# Mutating a nanobody against ribonuclease P protein component 4

The target, ribonuclease P protein component 4: MDNKDAHRIAKKRIEYLLALAESEALRDNFLRGKRYVELARRIGLRTNTSMPKGFMYCRKCLNPLIPGKNCHVRLRSNRVVIHCHNCGNIKRIPYLKEKRKAKKCQGFQEPS

The starting nanobody: EVQLVESGGGLVQAGGSLRLSCVASGIDFSVNRMAWYRQPPGNERDWVATIFAVGTTYADSVKGRFTVSRDNAKNTLYLQMNSLEPEDTATYYCWDFNNEIWGQGTLVTVSS

The predicted pose of the binder on its target:
Amino acid sequence: MDNKDAHRIAKKRIEYLLALAESEALRDNFLRGKRYVELARRIGLRTNTSMPKGFMYCRKCLNPLIPGKNCHVRLRSNRVVIHCHNCGNIKRIPYLKEKRKAKKCQGFQEPS
Amino acid sequence: EVQLVESGGGLVQAGGSLRLSCVASGIDFSVNRMAWYRQPPGNERDWVATIFAVGTTYADSVKGRFTVSRDNAKNTLYLQMNSLEPEDTATYYCWDFNNEIWGQGTLVTVSS
Repeated sequence: MDNKDAHRIAKKRIEYLLALAESEALRDNFLRGKRYVELARRIGLRTNTSMPKGFMYCRKCLNPLIPGKNCHVRLRSNRVVIHCHNCGNIKRIPYLKEKRKAKKCQGFQEPS
Repeated sequence: EVQLVESGGGLVQAGGSLRLSCVASGIDFSVNRMAWYRQPPGNERDWVATIFAVGTTYADSVKGRFTVSRDNAKNTLYLQMNSLEPEDTATYYCWDFNNEIWGQGTLVTVSS
């Protein structure tokens, strides 16, 4: 199995495990959800495969983050701010629109 | 290139209904984590609702009145807003957690 195949397989396994994590967290099974995130992260570390960009989890306690259940989401100072209720960790995501102002200026001028 | 375009905003009387749309292009969003946010005039952007592959969550202020859904064939996210109140006046934005990108927003004005 070459490196490209290993990465592809790991990426699919990670995505599957994270879908399970979200499903468990939506059912309030946060402990089981956390264990799926932990496994996905271990696979990623062993195969040098990053966690998918769109998956919300706490980097400190590894719980999957579900807005309205185990975290609060606010926008402050042009950042998406996510406060984990389990461990108190705060994740801040800069607005992608601001980082892509050249493309935003083109797209922002689209007619309404 | 990935773009999100919101539409369906407008002026409506209190107690009325509106359906917002967010059309995605350049992506297959069928399993993406998508959300609606809103920015009241002069205020920060606040989370409204999130849709996952297998579930939805809502902010307490909109529970029972708003429903998020998606139509994968049309690559479109919806927000059905019922029993609108003047406090719902805001620019509504869709957000794609997977691609970390905003739409341009659509203005909803609820008059008393």

The site combined a helical patch on the target (including E22, S23 and L26), loops (including K53 to M56 and I66 to K69) and hydrophobic strand residues (V73, L75, V80, I93). The nanobody reached it with all three CDR loops and with framework residues Y37, R45, W47 and W102. Numbering is sequential along each chain rather than by an antibody scheme.

None of these nanobodies was made or assayed, so every structure and outcome is a prediction. Each mutant was built from and compared with the reference, the best design up to that point. All mutations are in the nanobody.

1. R33G with V54I ranked far lower. In CDR1, R33 had formed a salt bridge with target E22 and lain against target F55, neither of which glycine can do. In CDR2, V54 had touched target S23. The mutant could not be placed reliably on the target, and the starting design remained the reference.

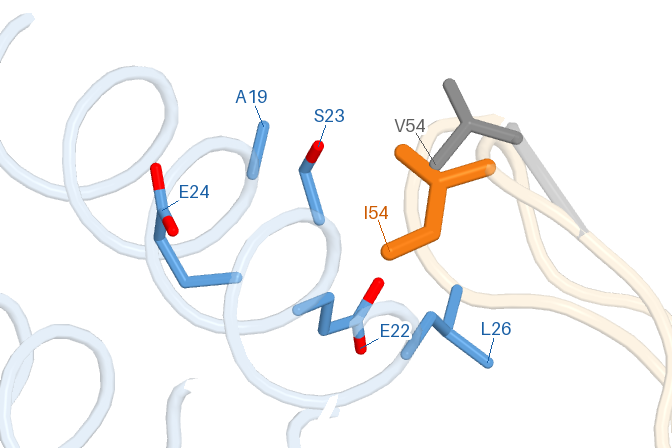
V54I, overlaid on the reference pose near target E22, S23 and L26, with the old side chain gray, the new one orange and target residues blue. Each close-up shows one of several predicted models, with close polar atoms joined by dashes; the text goes by what most predictions agree on, which may be fewer bonds.

2. R33Y and F52W together were expected to hurt badly. Tyrosine lacks the charge that paired with target E22. F52, in CDR2, had nestled against target E22, L26 and I66, where tryptophan may have been too large. No dependable model of the complex emerged to test either idea.

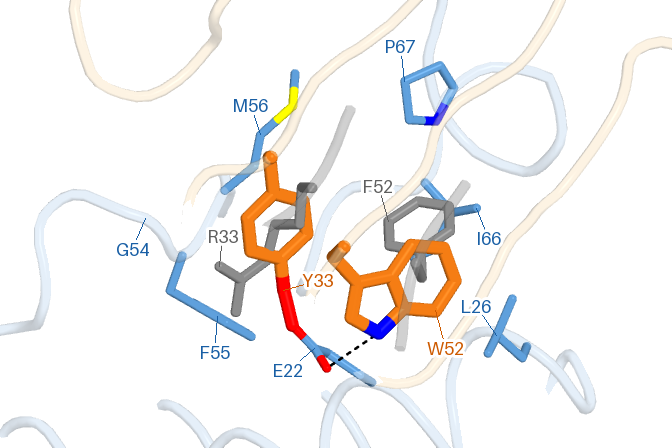
F52W and R33Y with target E22, L26, F55 and I66.

3. With F52I and G55V, predicted affinity fell sharply. Isoleucine swapped a flat ring for a branched chain, while valine added bulk at a CDR2 glycine that had only grazed target L26. Glycine allows backbone shapes that valine resists, so the loop may have suffered, though the binding mode was unresolved.

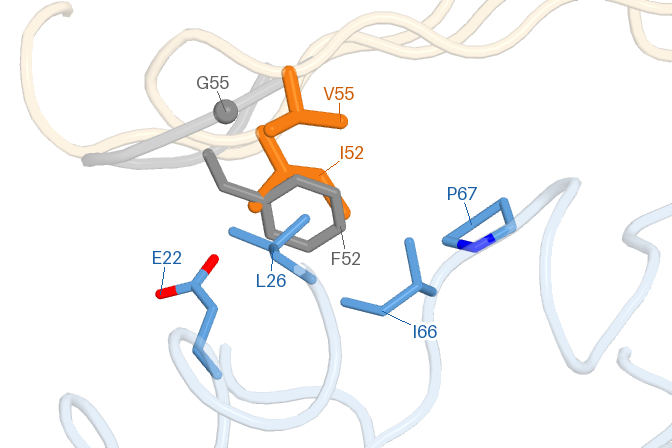
F52I and G55V near target E22, L26 and I66.

4. Pairing R33Y with G55V also ranked far below the reference, with no trustworthy placement. It removed both the charge facing target E22 and the CDR2 glycine, and either loss could have been responsible.

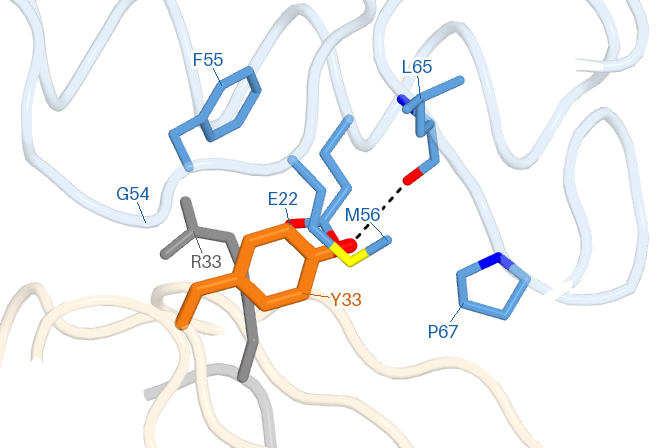
R33Y beside target E22, F55 and M56.

5. F52W with I101Y brought a large drop in predicted affinity and left the complex uncertain. I101, in CDR3, had been only marginally in contact with target L96. That made the more involved position 52 the likelier cause, although tyrosine could have added problems of its own.

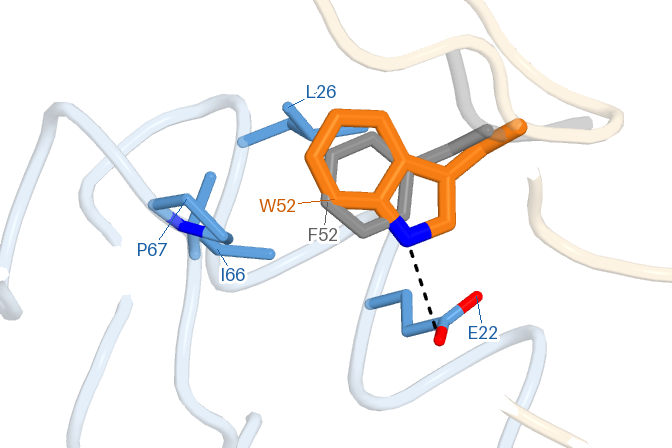
F52W among target E22, L26, I66 and P67.

6. G55Y plus T57L ranked much lower. T57, in CDR2, had hydrogen-bonded to the backbone of target P67, which a leucine side chain cannot do, and tyrosine put a large ring where glycine had none. The model found no convincing way to dock this mutant.

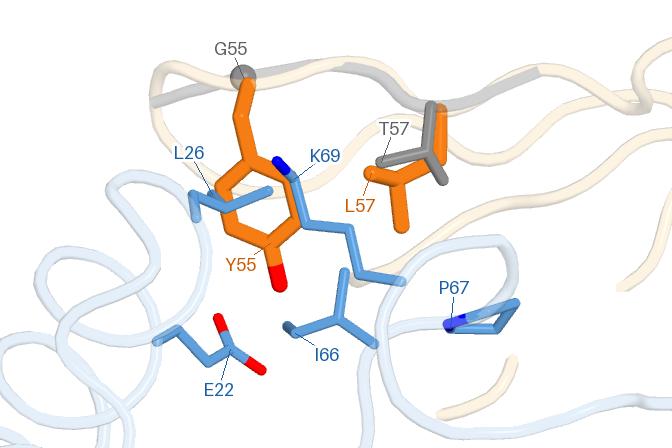
T57L and G55Y, overlaid on the reference pose near target L26, I66 and P67.

7. F52Y and F97Y left the ranking about level. Y52 kept the contacts with target E22, L26 and I66, and Y97 in CDR3 stayed against target M56, suggesting room for a hydroxyl on both rings. Nanobody W95 gained contact with target Y95, but the hydrogen bond to target P67 and contacts with target L75 and G54 were lost. The reference stayed.

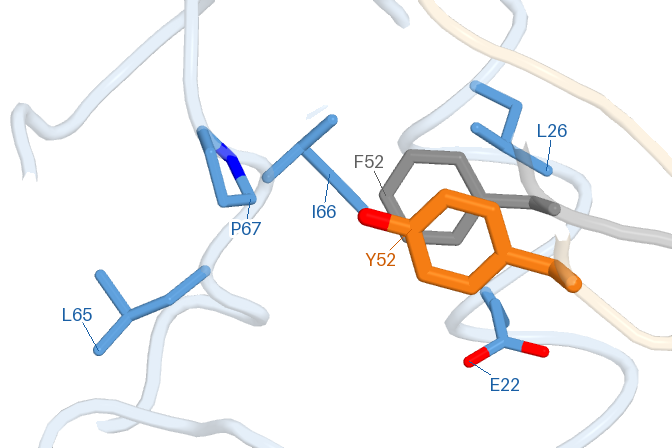
F52Y with target E22, L26 and I66.

8. T57L combined with F97L was expected to hurt severely. The pair removed the hydroxyl suited to the backbone of target P67 and the ring resting on target M56. With no reliable complex, the two effects could not be separated.

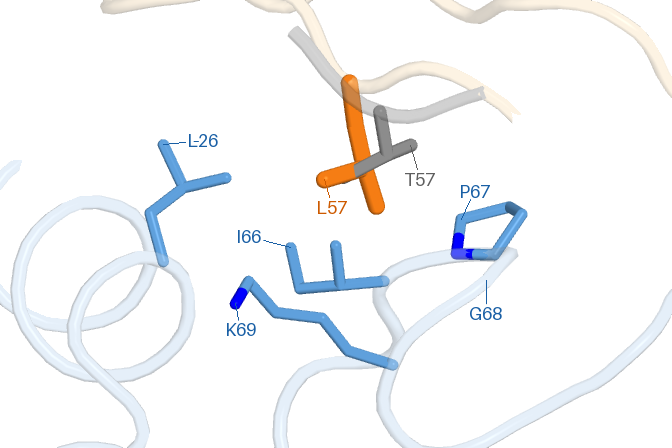
T57L near target I66, P67 and K69.

9. Predicted affinity fell steeply for T57F with N99D. F57 lay against target L26 instead of bonding to P67, and CDR3 position 99 lost its faint contacts with target L96 and R100. The nanobody shifted: its E44 gained a salt bridge with target R74, but its Y37 and W102 left target L75. A ring at 57 may have been hard to fit in the original orientation.

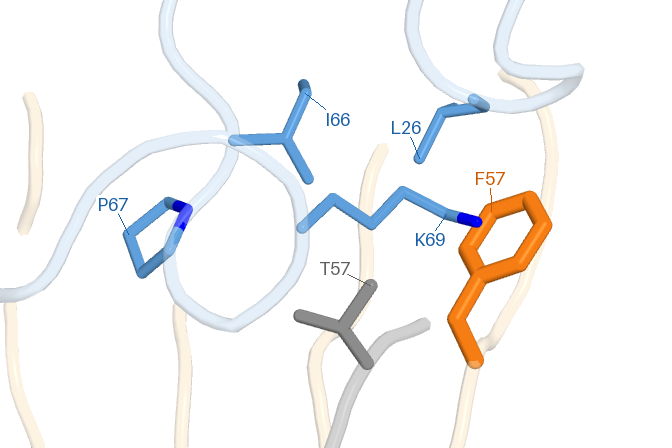
T57F with target L26, I66 and P67.

10. R33L with N98T ranked lower. L33 touched target M56 but gave up the salt bridge to E22 and the contact with F55. In CDR3, N98 had sat against target G54, whereas T98 merely brushed K53 and G54. Nanobody E100 also lost target L96. One new hydrophobic contact apparently did not cover these losses.

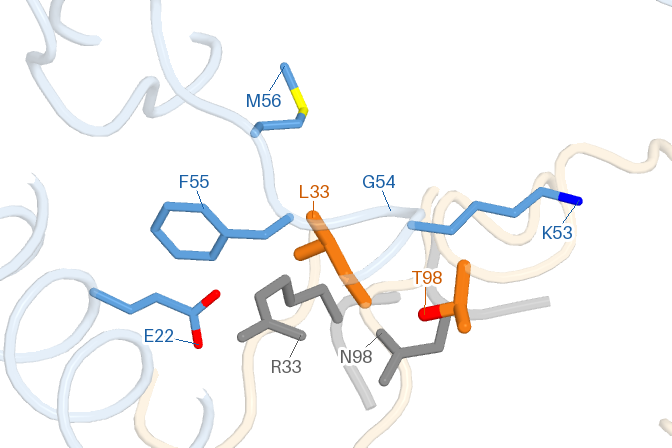
R33L and N98T near target E22, K53, G54 and M56.

11. G55D and N98L ranked far lower and gave no credible complex. Aspartate brought a negative charge near hydrophobic target L26, and leucine replaced a polar amide beside target G54. Either could have been a poor match.

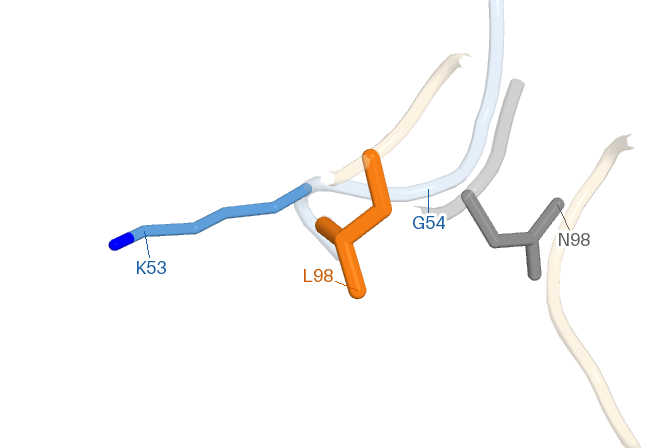
N98L beside target K53 and G54.

12. F97Y with N98R ranked higher and became the reference. Y97 kept the contact with target M56, while R98 lay against target K53 rather than G54. Both arginine and lysine are positive, so any benefit there probably came from their long hydrocarbon stems. Nanobody W95 gained target Y95, and E100 lost target L96. The mutations' separate contributions were unknown.

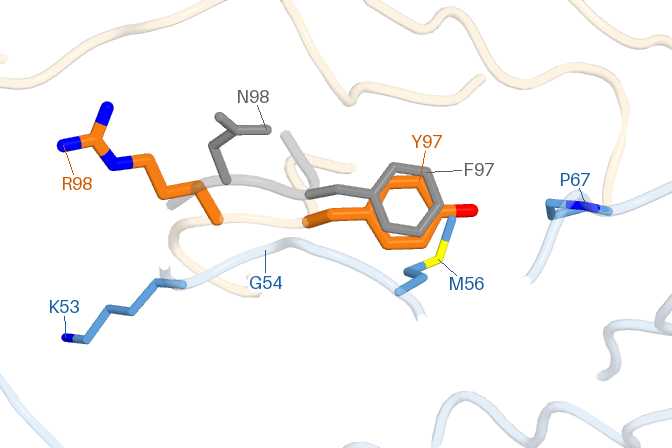
F97Y and N98R with target K53, G54 and M56.

13. With W95F and E100K, both in CDR3, predicted affinity rose. The smaller F95 still met target V80 and Y95, though no longer I93. K100 kept its predecessor's contact with target I93 and added a backbone-to-backbone hydrogen bond with target L96. That bond does not use the lysine's charge, so the loop may simply have settled better. Both mutations joined the reference.

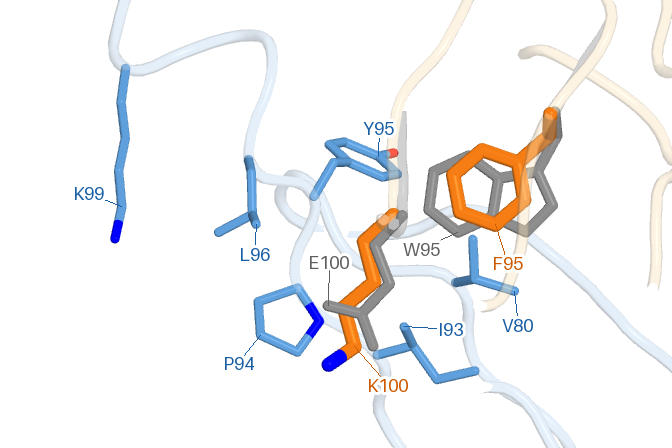
E100K and W95F with target V80, I93, Y95 and L96.

14. R33V plus T57Y was expected to hurt greatly. V33 hardly reached target E22 and G54, and the salt bridge disappeared. T57 had been touching target I66 and K69 and bonding to P67; Y57 instead touched L26 and K69 and hydrogen-bonded to K69. As in mutant 9, an aromatic at 57 came with a shifted nanobody, which gained a salt bridge to target R74 while its Y37 lost target L75.

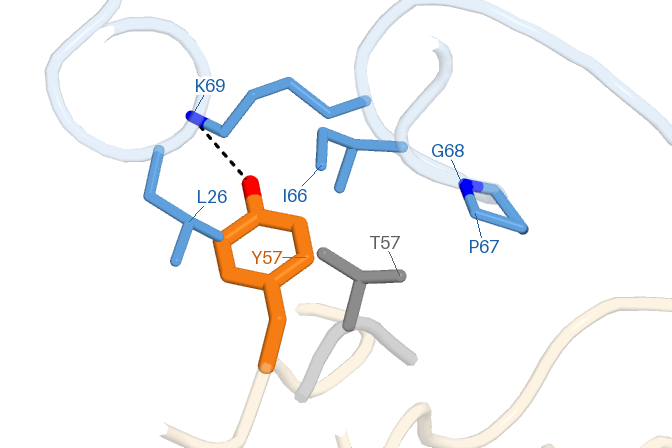
T57Y near target L26, P67 and K69.

15. G55N with F95V ranked far lower, and its position on the target was uncertain. Valine may have been too short to replace the ring against target V80 and Y95. However, the CDR2 glycine was also gone, as in several other poorly ranked mutants.

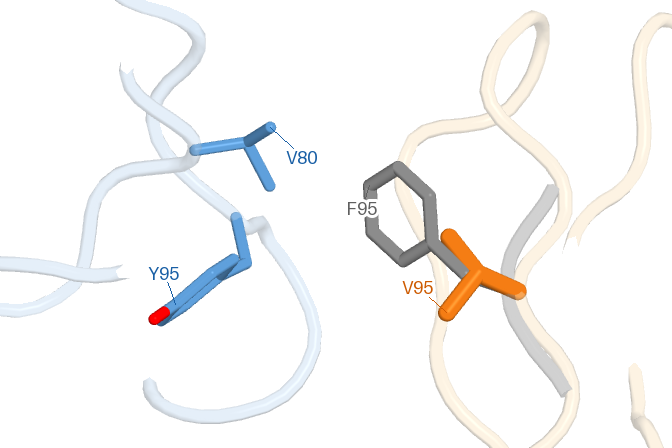
F95V, overlaid on the reference pose beside target V80 and Y95.

16. For T50K with F52W, predicted affinity dropped a long way. Lysine put a long, charged chain at a CDR2 position that had only skimmed target M56 and P67. Tryptophan enlarged a ring already surrounded by target E22, L26, M56 and I66. Crowding was plausible, but no firm model confirmed it.

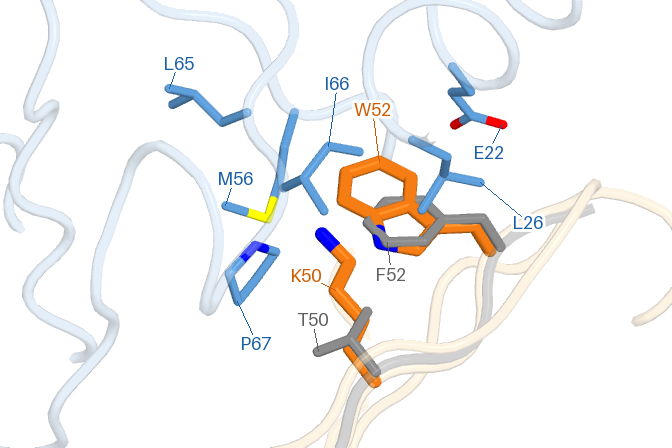
F52W and T50K near target L26, M56, I66 and P67.

17. T57N with N99D was expected to help, and both were kept. N57 preserved the hydrogen bond to target P67 and the contacts with I66 and K69, while D99 had no lasting target contact. Nanobody A53 gained a backbone hydrogen bond to target E22, V54 reached target A19 and R33 reached target M56, though W47 lost target V73. N99D had also appeared in mutant 9, on an earlier reference, so the contrast suggested that a small polar residue suited position 57 better than a ring.

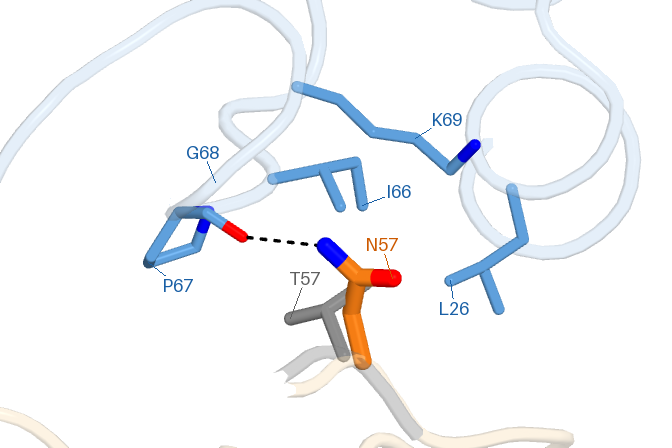
T57N with target I66, P67 and K69.

Mutant 17 was the best design overall. It carried T57N, W95F, F97Y, N98R, N99D and E100K, ranked far above the start and had a confidently predicted interface.

Its sequence: EVQLVESGGGLVQAGGSLRLSCVASGIDFSVNRMAWYRQPPGNERDWVATIFAVGTNYADSVKGRFTVSRDNAKNTLYLQMNSLEPEDTATYYCFDYRDKIWGQGTLVTVSS

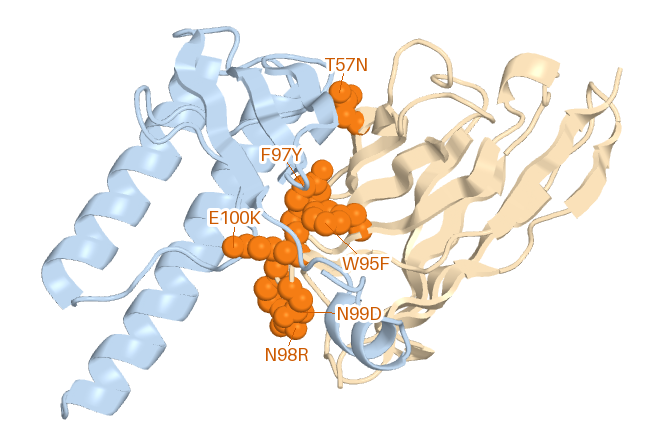
The final complex, with the target pale blue, the nanobody pale orange and the side chains that differ from the start as orange spheres.

Because mutations came in pairs, the preferences at single positions are inferences. Around target E22, the predictions favored nanobody R33 for its salt bridge, with a single aromatic ring at 52 against target L26, M56 and I66. At nanobody position 57 they favored a small polar side chain, threonine or asparagine, able to hydrogen-bond to the backbone of target P67.

In CDR3, the predictions favored aromatics at 95 and 97, facing target V80 and Y95 and target M56 respectively. Long side chains, R98 and K100, lay along target K53 and target I93 to Y95. The unmutated framework completed the interface: Y37, R45 and W102 covered target L75, W47 rested on target P67 and G68, and E44 formed a salt bridge with target R76.

The nanobody changes to avoid, going by the predictions, were replacing R33 or G55, putting tryptophan or isoleucine at 52, placing leucine or an aromatic at 57, and trading the rings at 95 or 97 for smaller aliphatic side chains.